Designing an antibody Fv against a DUF4376 domain-containing protein

The target, a DUF4376 domain-containing protein from Rhizobiaceae: MWTVDAAKMITAEQKADAARQTLCDAINAERTRRIVAGRVIDGIRVTGRDEDARNLTNLALAAQLRLAAQDTETLTTFRDGDNVDHELTPPQIMSLWQQSSEYVSALYAASWALKALDPIPADFADNSYWPE

The starting Fv, numbered sequentially along its heavy (H:) and light (L:) chains, with target residues left unprefixed: VH: DVQLQESGPGLVKPSQSLSLTCTVTGYSSSKIELWNWIRQFPGNELEWMGYIIYRGYKYYNPSLKSRISITRDTSKNQFFLQLNPVTTEDTATYYCARTDRSNYLLDYWGQGTLVTVSA VL: DIKMTQSPSLMSASPGEKVTMTCSASSSVFFVYWYQQKPRSSPKPWIYLYSNLASGVPARFSGSGSGTSYSLTISSMEAEDAATYYCQQLYEAYATFGAGTKLEIK

Folding the sequences together gives this model.
Amino acid sequence: MWTVDAAKMITAEQKADAARQTLCDAINAERTRRIVAGRVIDGIRVTGRDEDARNLTNLALAAQLRLAAQDTETLTTFRDGDNVDHELTPPQIMSLWQQSSEYVSALYAASWALKALDPIPADFADNSYWPE
Amino acid sequence: DVQLQESGPGLVKPSQSLSLTCTVTGYSSSKIELWNWIRQFPGNELEWMGYIIYRGYKYYNPSLKSRISITRDTSKNQFFLQLNPVTTEDTATYYCARTDRSNYLLDYWGQGTLVTVSA
Amino acid sequence: DIKMTQSPSLMSASPGEKVTMTCSASSSVFFVYWYQQKPRSSPKPWIYLYSNLASGVPARFSGSGSGTSYSLTISSMEAEDAATYYCQQLYEAYATFGAGTKLEIK
């Protein structure tokens, strides 16, 4: 029978599980880095910090209300991740929000596809594994 | 345009190995995609079997893990399915399909090949 | 096990009618996709990330939903829309399909 001290021994299975979890955590961190950095959409750098996502979502809600009122022309100022101001119509705001949401979704899907692999690629941060 | 085409024997005896080839043409070499095998049973139920990526890493449906092998030959733009051993319950139309990296949609499917498992 | 239940399994619609079919998961899923399949043809991508139309899909189609409940809607049925529609979830890396809804033209 194992003693209490022997029960602290790490089994080969426990060590492999810990190593895999470490890689999964690193993949999650890489996903977060890519979400935060964002992408350029129609010449607009859309970043994905929580406040950036909240701002764009609020603008999309306002744009949707304008579209419901058949206003497709009123311009709203959007300041991008490079501090450049853009004057956007309601359809342009909706398009920006939709494309940003699709990118974030693709980043999540990529992270899950990577974590499912056995073994998990050590070079998971290579751009070829992630959406452009 | 990417095109996928399944090939292999249409008839396999029980307890033997099912082997199929998916040939990919028109493929762009620039991106990691998931290359899938999916089958459709009589009665139209679809089952995802597994995928492989260009680098040879793969993930299998747990229900098939003991019997399935997916491999690839990058020099011929082909990937392969082996299912061993098979039973009559493995009778299905087998599709290969690509998962698009940008939206994770199964965007290109082969025409499908019927495999009948019968004595 | 995540199970996808499609409802109804069979339905009919006359030209011009609004059509709605549903897909329910046994627990919350992250992404839902829809495929159209006609007889003797492979499935075709139709809707991705629950609400976005795949390339070439007519604007009369739409997708919606959240959590465990998703739907595909055709605003005005056309004869070419007669097909079987499959939902597919992606729960992490594992793909699961619903049993399909067969849509017939009256």
């Amino acid at each position: 029978m194992w003693t209490v001290d022997a029960a602290k021994m790490i089994t080969a299975e426990q060590k492999a599980d810990a190593a895999r979890q470490t890689l999964c955590d690193a993949i999650n961190a890489e996903r977060t880095r890519r979400i935060v950095a964002g992408r350029v959409i129609d010449g607009i750098r859309v970043t994905g910090r929580d406040e950036d996502a909240r701002n764009l979502t609020n603008l999309a809600l306002a744009a949707q209300l304008r579209l419901a009122a058949q206003d497709t022309e009123t311009l709203t100022t959007f300041r991008d991740g490079d501090n450049v101001d853009h004057e956007l119509t309601p359809p342009q705001i909706m398009s920006l929000w939709q494309q940003s949401s699709e990118y974030v979704s693709a980043l999540y899907a990529a992270s899950w596809a990577l974590k499912a692999l056995d073994p998990i690629p050590a070079d998971f941060a290579d751009n070829s594994y992630w959406p452009e | 345009d990417v095109q996928l085409q399944e090939s292999g024997p249409g008839l396999v005896k029980p307890s033997q190995s099912l082997s199929l080839t998916c040939t990919v043409t028109g493929y762009s070499s620039s991106k990691i995609e998931l290359w899938n095998w999916i089958r459709q049973f009589p009665g139209n139920e679809l089952e995802w079997m597994g995928y492989i990526i260009y680098r040879g890493y793969k993930y299998y449906n747990p229900s098939l893990k003991s019997r399935i092998s997916i491999t690839r030959d990058t020099s011929k733009n082909q990937f392969f399915l082996q299912l061993n051993p098979v039973t009559t319950e493995d009778t299905a139309t087998y599709y290969c399909a690509r998962t698009d990296r940008s939206n994770y949609l199964l965007d290109y499917w082969g025409q499908g090949t019927l495999v009948t498992v019968s004595a | 096990d995540i199970k996808m239940t499609q409802s109804p399994s069979l339905m009919s619609a006359s030209p011009g009618e609004k059509v709605t079919m549903t897909c329910s998961a046994s627990s919350s899923v992250f992404f839902v996709y829809w495929y159209q399949q006609k007889p003797r043809s492979s499935p075709k991508p139709w809707i991705y990330l629950y609400s976005n139309l795949a390339s070439g899909v007519p604007a009369r189609f739409s997708g919606s939903g959240s959590g465990t409940s998703y739907s595909l809607t055709i605003s005005s049925m056309e004869a070419e829309d007669a097909a079987t529609y499959y939902c597919q979830q992606l729960y992490e890396a594992y793909a699961t399909f619903g049993a399909g809804t067969k849509l017939e033209i009256k």

Every structure and binding outcome here is a computational prediction, not a measurement.

In CDR-H3, H:R101 forms a salt bridge with the target's E132, hydrogen-bonds to the W130 backbone and rests against W130 and P131. In CDR-L2, L:N52 hydrogen-bonds to Q98 and touches E102. Does predicted binding survive H:R101W with L:N52V intact? No, it weakens sharply, and the Fv cannot be placed reliably. Both mutations put hydrophobic groups where polar partners were, a plausible cost, though either could be responsible. The starting design remains the parent, the best so far on which each step builds.

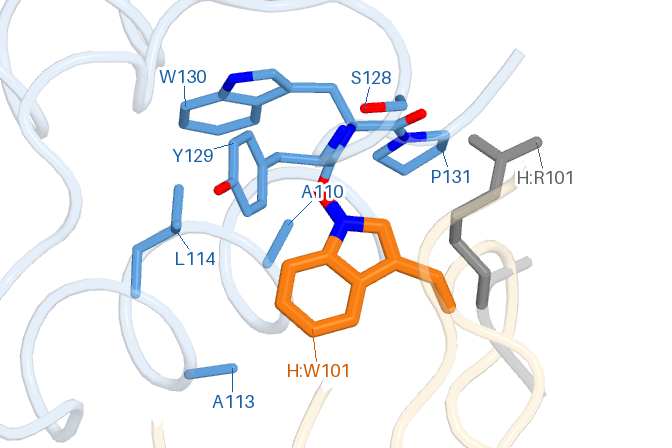
H:R101W near target residues Y129, W130 and P131, with the old side chain gray, the new one orange and the target blue. Only one of the repeated predictions is pictured each time, with dashes for its possible hydrogen bonds; the discussion ignores those that don't recur across predictions.

The next step pairs H:R101K, at that same arginine, with H:Y104F, whose tyrosine lies against the helical A109 and A110. What does this do to the modelled strength of the complex? It strengthens it, and both mutations enter the parent. H:F104 keeps the alanine contacts, while H:K101 only grazes the target and H:I32 loses a backbone hydrogen bond to S128. Phenylalanine may suit the small nonpolar patch because it has no hydroxyl to bury, but neither mutation is tested alone.

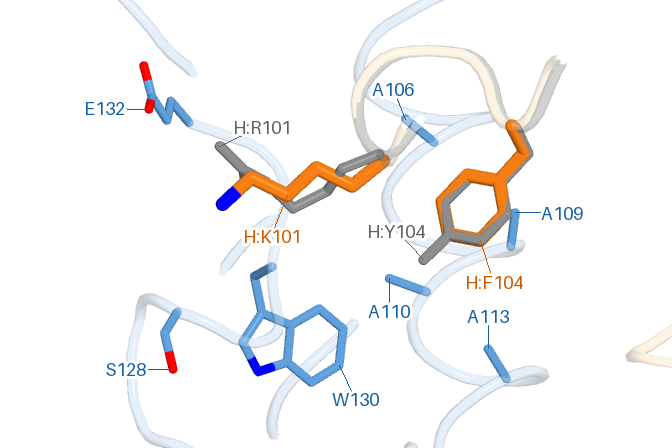
H:R101K and H:Y104F with target residues A109, A110, W130 and E132.

H:Y59 in CDR-H2 leans on A116, and L:A93 in CDR-L3 brushes W112, A113 and A116. Do H:Y59I and L:A93I undermine what the parent does well? Yes, severely in the prediction, which yields no dependable binding arrangement. Losing the flat ring or crowding the helix with a larger, branched residue could each explain it. Both are dropped.

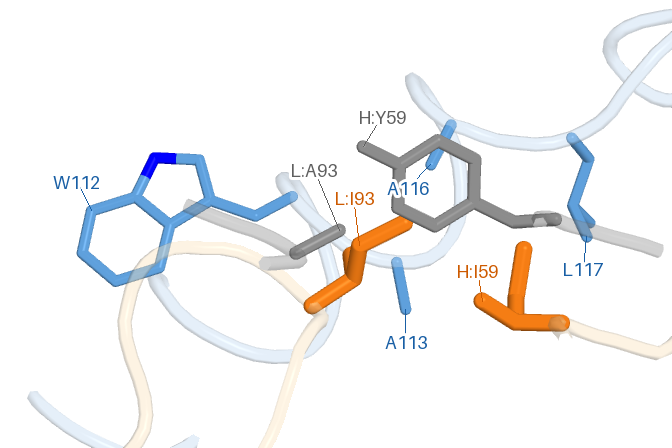
L:A93I and H:Y59I beside target residues W112, A113 and A116.

L:F31 in CDR-L1 sits against S105 and W112. Is binding expected to survive L:F31A intact? No, it weakens greatly, and the phenylalanine stays. Alanine makes no lasting contact. L:F30 picks up S105 and Y108, but H:Y51 loses its packing against A113 and L:E92 against W112. This lone mutation suggests that the large ring both covers the helix and steadies the surrounding interface.

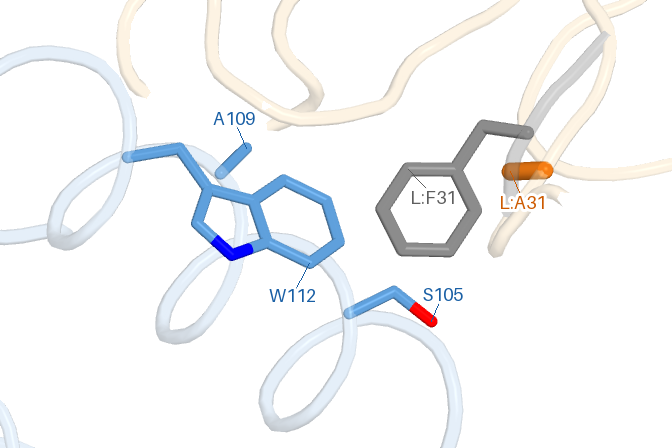
L:F31A facing target residues S105, A109 and W112.

H:K101 lightly touches A106, S128, W130 and P131, while the framework residue L:Y48 rests on E102. What do H:K101Y and L:Y48K do to the predicted strength of the complex? They weaken it drastically, leaving its geometry uncertain, and are discarded. Both aromatics tried at H:101 now coincide with large losses, hinting that a flexible cation fits better, although each came with a second mutation.

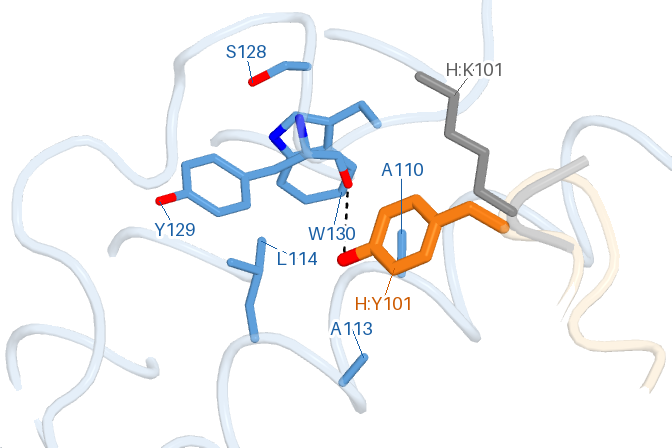
H:K101Y near target residues A110, Y129 and W130.

H:K58 in CDR-H2 makes a backbone-to-backbone hydrogen bond with D118, in a target loop. Does H:K58L undermine the parent's modelled binding? Yes, by a wide margin, so lysine stays. The backbone bond persists, while H:Y51 stops packing against A113. Leucine may be a poor neighbour for this acidic loop, but the contacts hardly explain so large a loss.

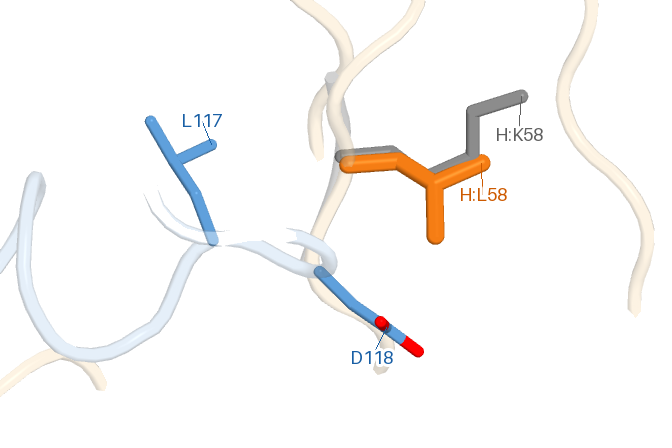
H:K58L beside target residues L117 and D118.

L:N52 hydrogen-bonds to Q98 and E102 in the current parent, and L:L90 in CDR-L3 skims A109. Does predicted binding come through L:N52S and L:L90N intact? Yes, and it improves, making this the new parent. Serine keeps the hydrogen bonds, and L:N90 lightly touches A109 and W112. L:Y91 and L:A93 now settle against W112 as L:E92 eases off it, and H:Y51 gains L117. A better-seated CDR-L3 may be the reason, though the credit cannot be divided.

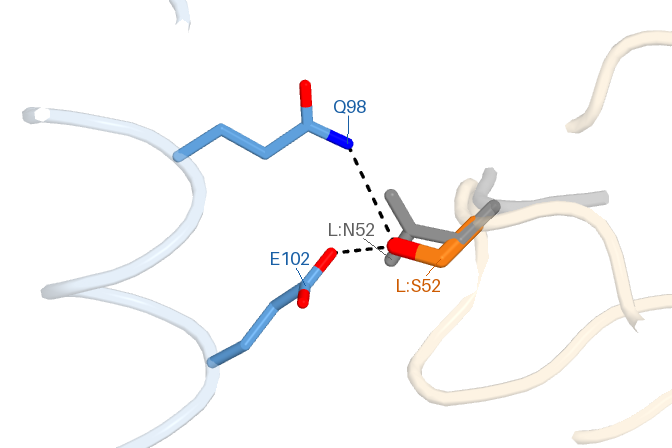
L:N52S with target residues Q98 and E102.

H:R55 in CDR-H2 forms a salt bridge with D123 and a hydrogen bond with Y129. What does H:R55W do to the computed strength of the complex? It weakens it greatly, and no trustworthy docked structure emerges. Tryptophan has neither arginine's charge nor its flexibility, so the lost pairing with D123, the added bulk or both are likely causes. Arginine is retained.

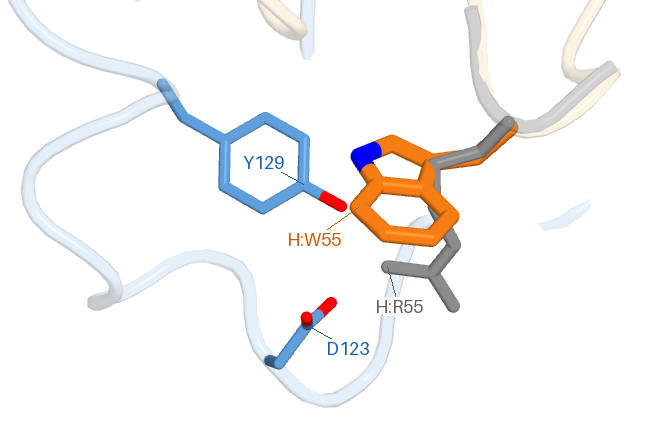
H:R55W, laid onto the parent's pose, near target residues D123 and Y129.

L:N90 has only glancing contact with A109 and W112, while L:A93 nestles against W112. Do L:N90I and L:A93G undermine the parent's predicted hold? Yes, badly, and neither is kept. Isoleucine touches as lightly as asparagine did, and glycine merely brushes W112 and A116. H:L34 and H:Y51 also lose packing against A113, and H:I53 against L117. Removing alanine's methyl group or adding a branched residue may shift the loop enough to disturb the heavy chain.

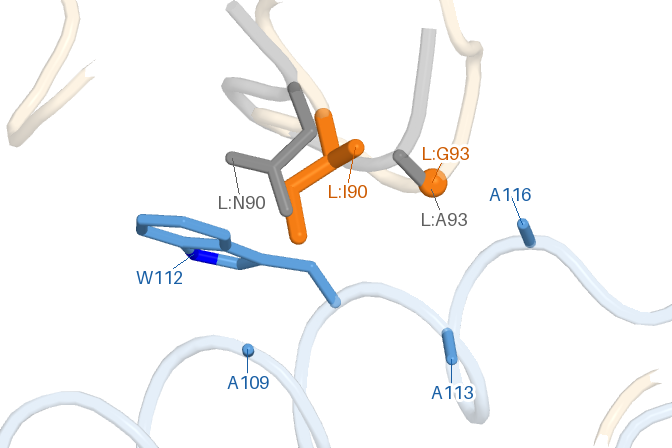
L:A93G and L:N90I near target residues A109, W112 and A116.

L:F30 lies against Y108 and W112, and L:Y91 also meets W112. Is binding predicted to survive L:F30L with L:Y91L? Yes, essentially intact, though without a gain the parent stands. Both leucines still contact W112, and L:L30 gives up Y108. Elsewhere, H:K31 gains salt bridges to D123 and D126 and contact with Y129. Nonpolar bulk seems sufficient at these two positions, unless the heavy-chain gains mask a cost.

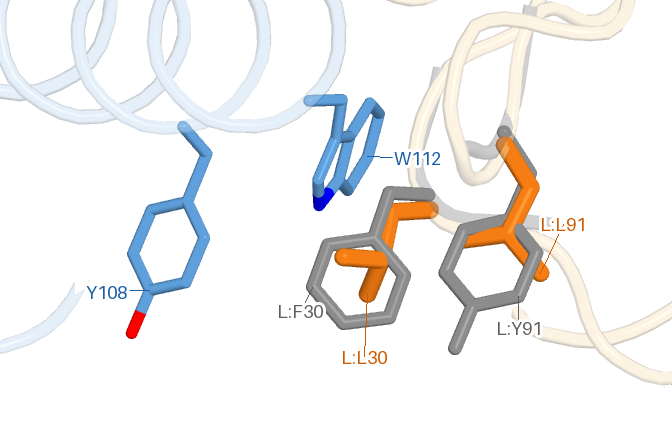
L:F30L and L:Y91L with target residues Y108 and W112.

H:S102 in CDR-H3 just reaches A106, and L:S52 hydrogen-bonds to Q98 and E102. What do H:S102R and L:S52K do to the expected strength of the complex? They weaken it considerably and are set aside. Arginine gains nothing beyond the faint A106 contact. Lysine touches E102 without forming a salt bridge, and the hydrogen bonds vanish. A short polar residue probably fits L:52 better, though the arginine may share the blame.

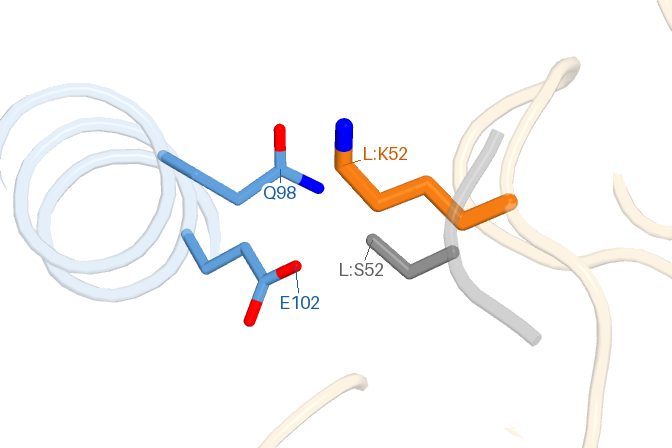
L:S52K beside target residues Q98 and E102.

L:Y50 in CDR-L2 has no consistent contact with the target. Does L:Y50T undermine what the parent does well? No, it is predicted to build on it, and it joins the parent. Threonine also stays clear of the target, yet in CDR-H1, H:K31 gains a salt bridge to D123 and contact with Y129, and H:I32 reaches L114. The effect is presumably indirect, perhaps through how the loops settle, and local contacts do not explain it.

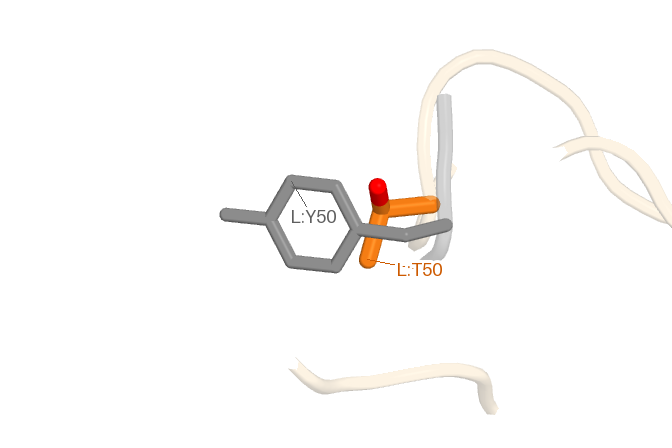
L:Y50T, with no target residue close enough to be drawn.

H:K31 now pairs with D123 and D126 and rests on S128 and Y129, while H:I32 contacts L114 and Y129. Does modelled binding survive H:K31P and H:I32V intact? Yes, it is about the same, and the parent is unchanged. Proline has no lasting target contact, valine holds Y129 and trades L114 for S128, and H:L34 loses A113. The salt bridges appear dispensable, perhaps because water competes for these charges.

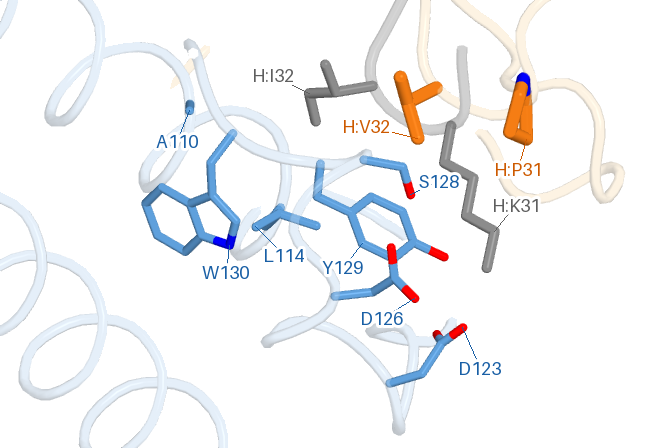
H:I32V and H:K31P near target residues L114, D123, D126 and Y129.

The same lysine, with its bridges to D123 and D126, is mutated alongside H:K58, the backbone partner of D118. What do H:K31R and H:K58T do to the predicted strength of the complex? Nothing notable, so neither is adopted. Arginine keeps the bridges and adds a hydrogen bond to S128, and threonine preserves the backbone bond. H:58 apparently needs no positive charge, so leucine's earlier cost may reflect its shape or hydrophobicity.

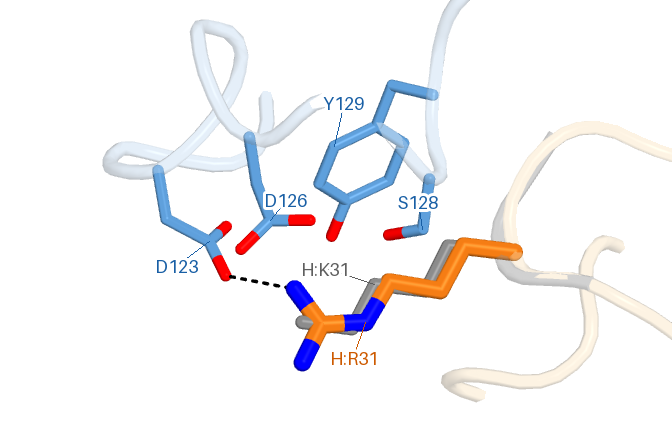
H:K31R with target residues D123, D126, S128 and Y129.

L:L49 in CDR-L2 lies against E102 and S105, and L:E92 in CDR-L3 grazes W112. Do L:L49R and L:E92L undermine the parent's computed binding? Yes, heavily, with no reliable placement of the Fv, and both are dropped. Arginine may be too long for a site that leucine fills, despite the nearby glutamate, but the loss of L:E92 could matter too.

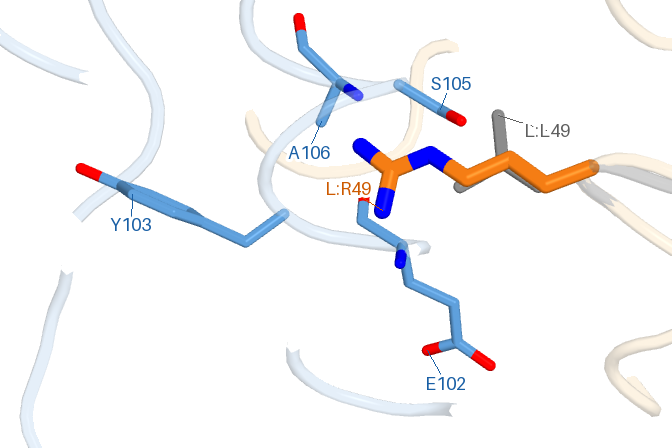
L:L49R, laid onto the parent's pose, near target residues E102, S105 and A106.

H:R55 bridges to D123, and H:Y59 rests on A116. Does predicted binding survive H:R55T with H:Y59N intact? No, it weakens sharply, the binding mode becomes uncertain, and the parent is kept. Both large and small replacements for H:R55 have now accompanied losses, which points toward its charge and reach. The ring of H:Y59 may also matter, but it is never changed alone.

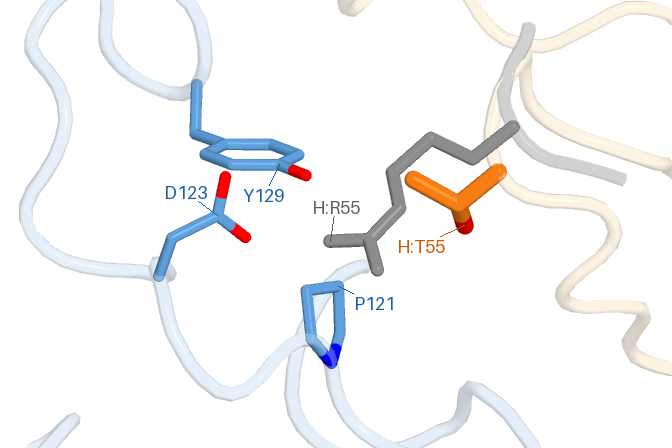
H:R55T, laid onto the parent's pose, near target residues P121, D123 and Y129.

The best design overall carries H:R101K, H:Y104F, L:Y50T, L:N52S and L:L90N. It is predicted to bind far better than the start, with a confidently modelled interface.

Its sequence is: VH: DVQLQESGPGLVKPSQSLSLTCTVTGYSSSKIELWNWIRQFPGNELEWMGYIIYRGYKYYNPSLKSRISITRDTSKNQFFLQLNPVTTEDTATYYCARTDKSNFLLDYWGQGTLVTVSA VL: DIKMTQSPSLMSASPGEKVTMTCSASSSVFFVYWYQQKPRSSPKPWIYLTSSLASGVPARFSGSGSGTSYSLTISSMEAEDAATYYCQQNYEAYATFGAGTKLEIK

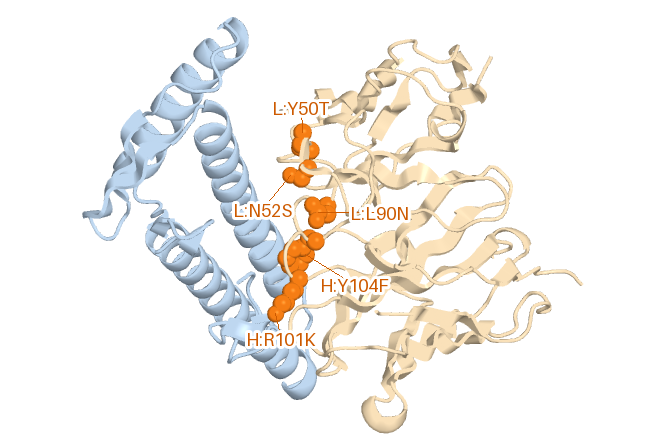
The final complex, with the target pale blue, the binder pale orange and the side chains that differ from the start as orange spheres.

The predictions favor nonpolar cover along the target's helix from S105 to A116. L:F31 spans S105, A109 and W112, H:F104 covers A109 and A110, H:L34 and H:Y51 meet A113, and H:Y59 meets A116. Around W112, they favor alanine at L:93 and accept either aromatics or leucines at L:30 and L:91. In the following loop, H:Y51, H:I53 and H:Y57 gather around L117, while the H:58 backbone bonds to D118.

At the polar edges, they favor arginine at H:55 for D123, lysine at H:101, which bridges to E132 in the final model, and a short hydrogen-bonding residue at L:52 for Q98 and E102. H:31 is permissive despite its salt bridges, and threonine is preferred to tyrosine at L:50 without touching the target.

The clearest things to avoid are alanine at L:31, tryptophan at H:55 and leucine at H:58. Paired mutations also argue, less firmly, against aromatics at H:101, removing the H:59 ring, resizing L:93, and placing long cations at L:48, L:49 or L:52 simply because E102 is near.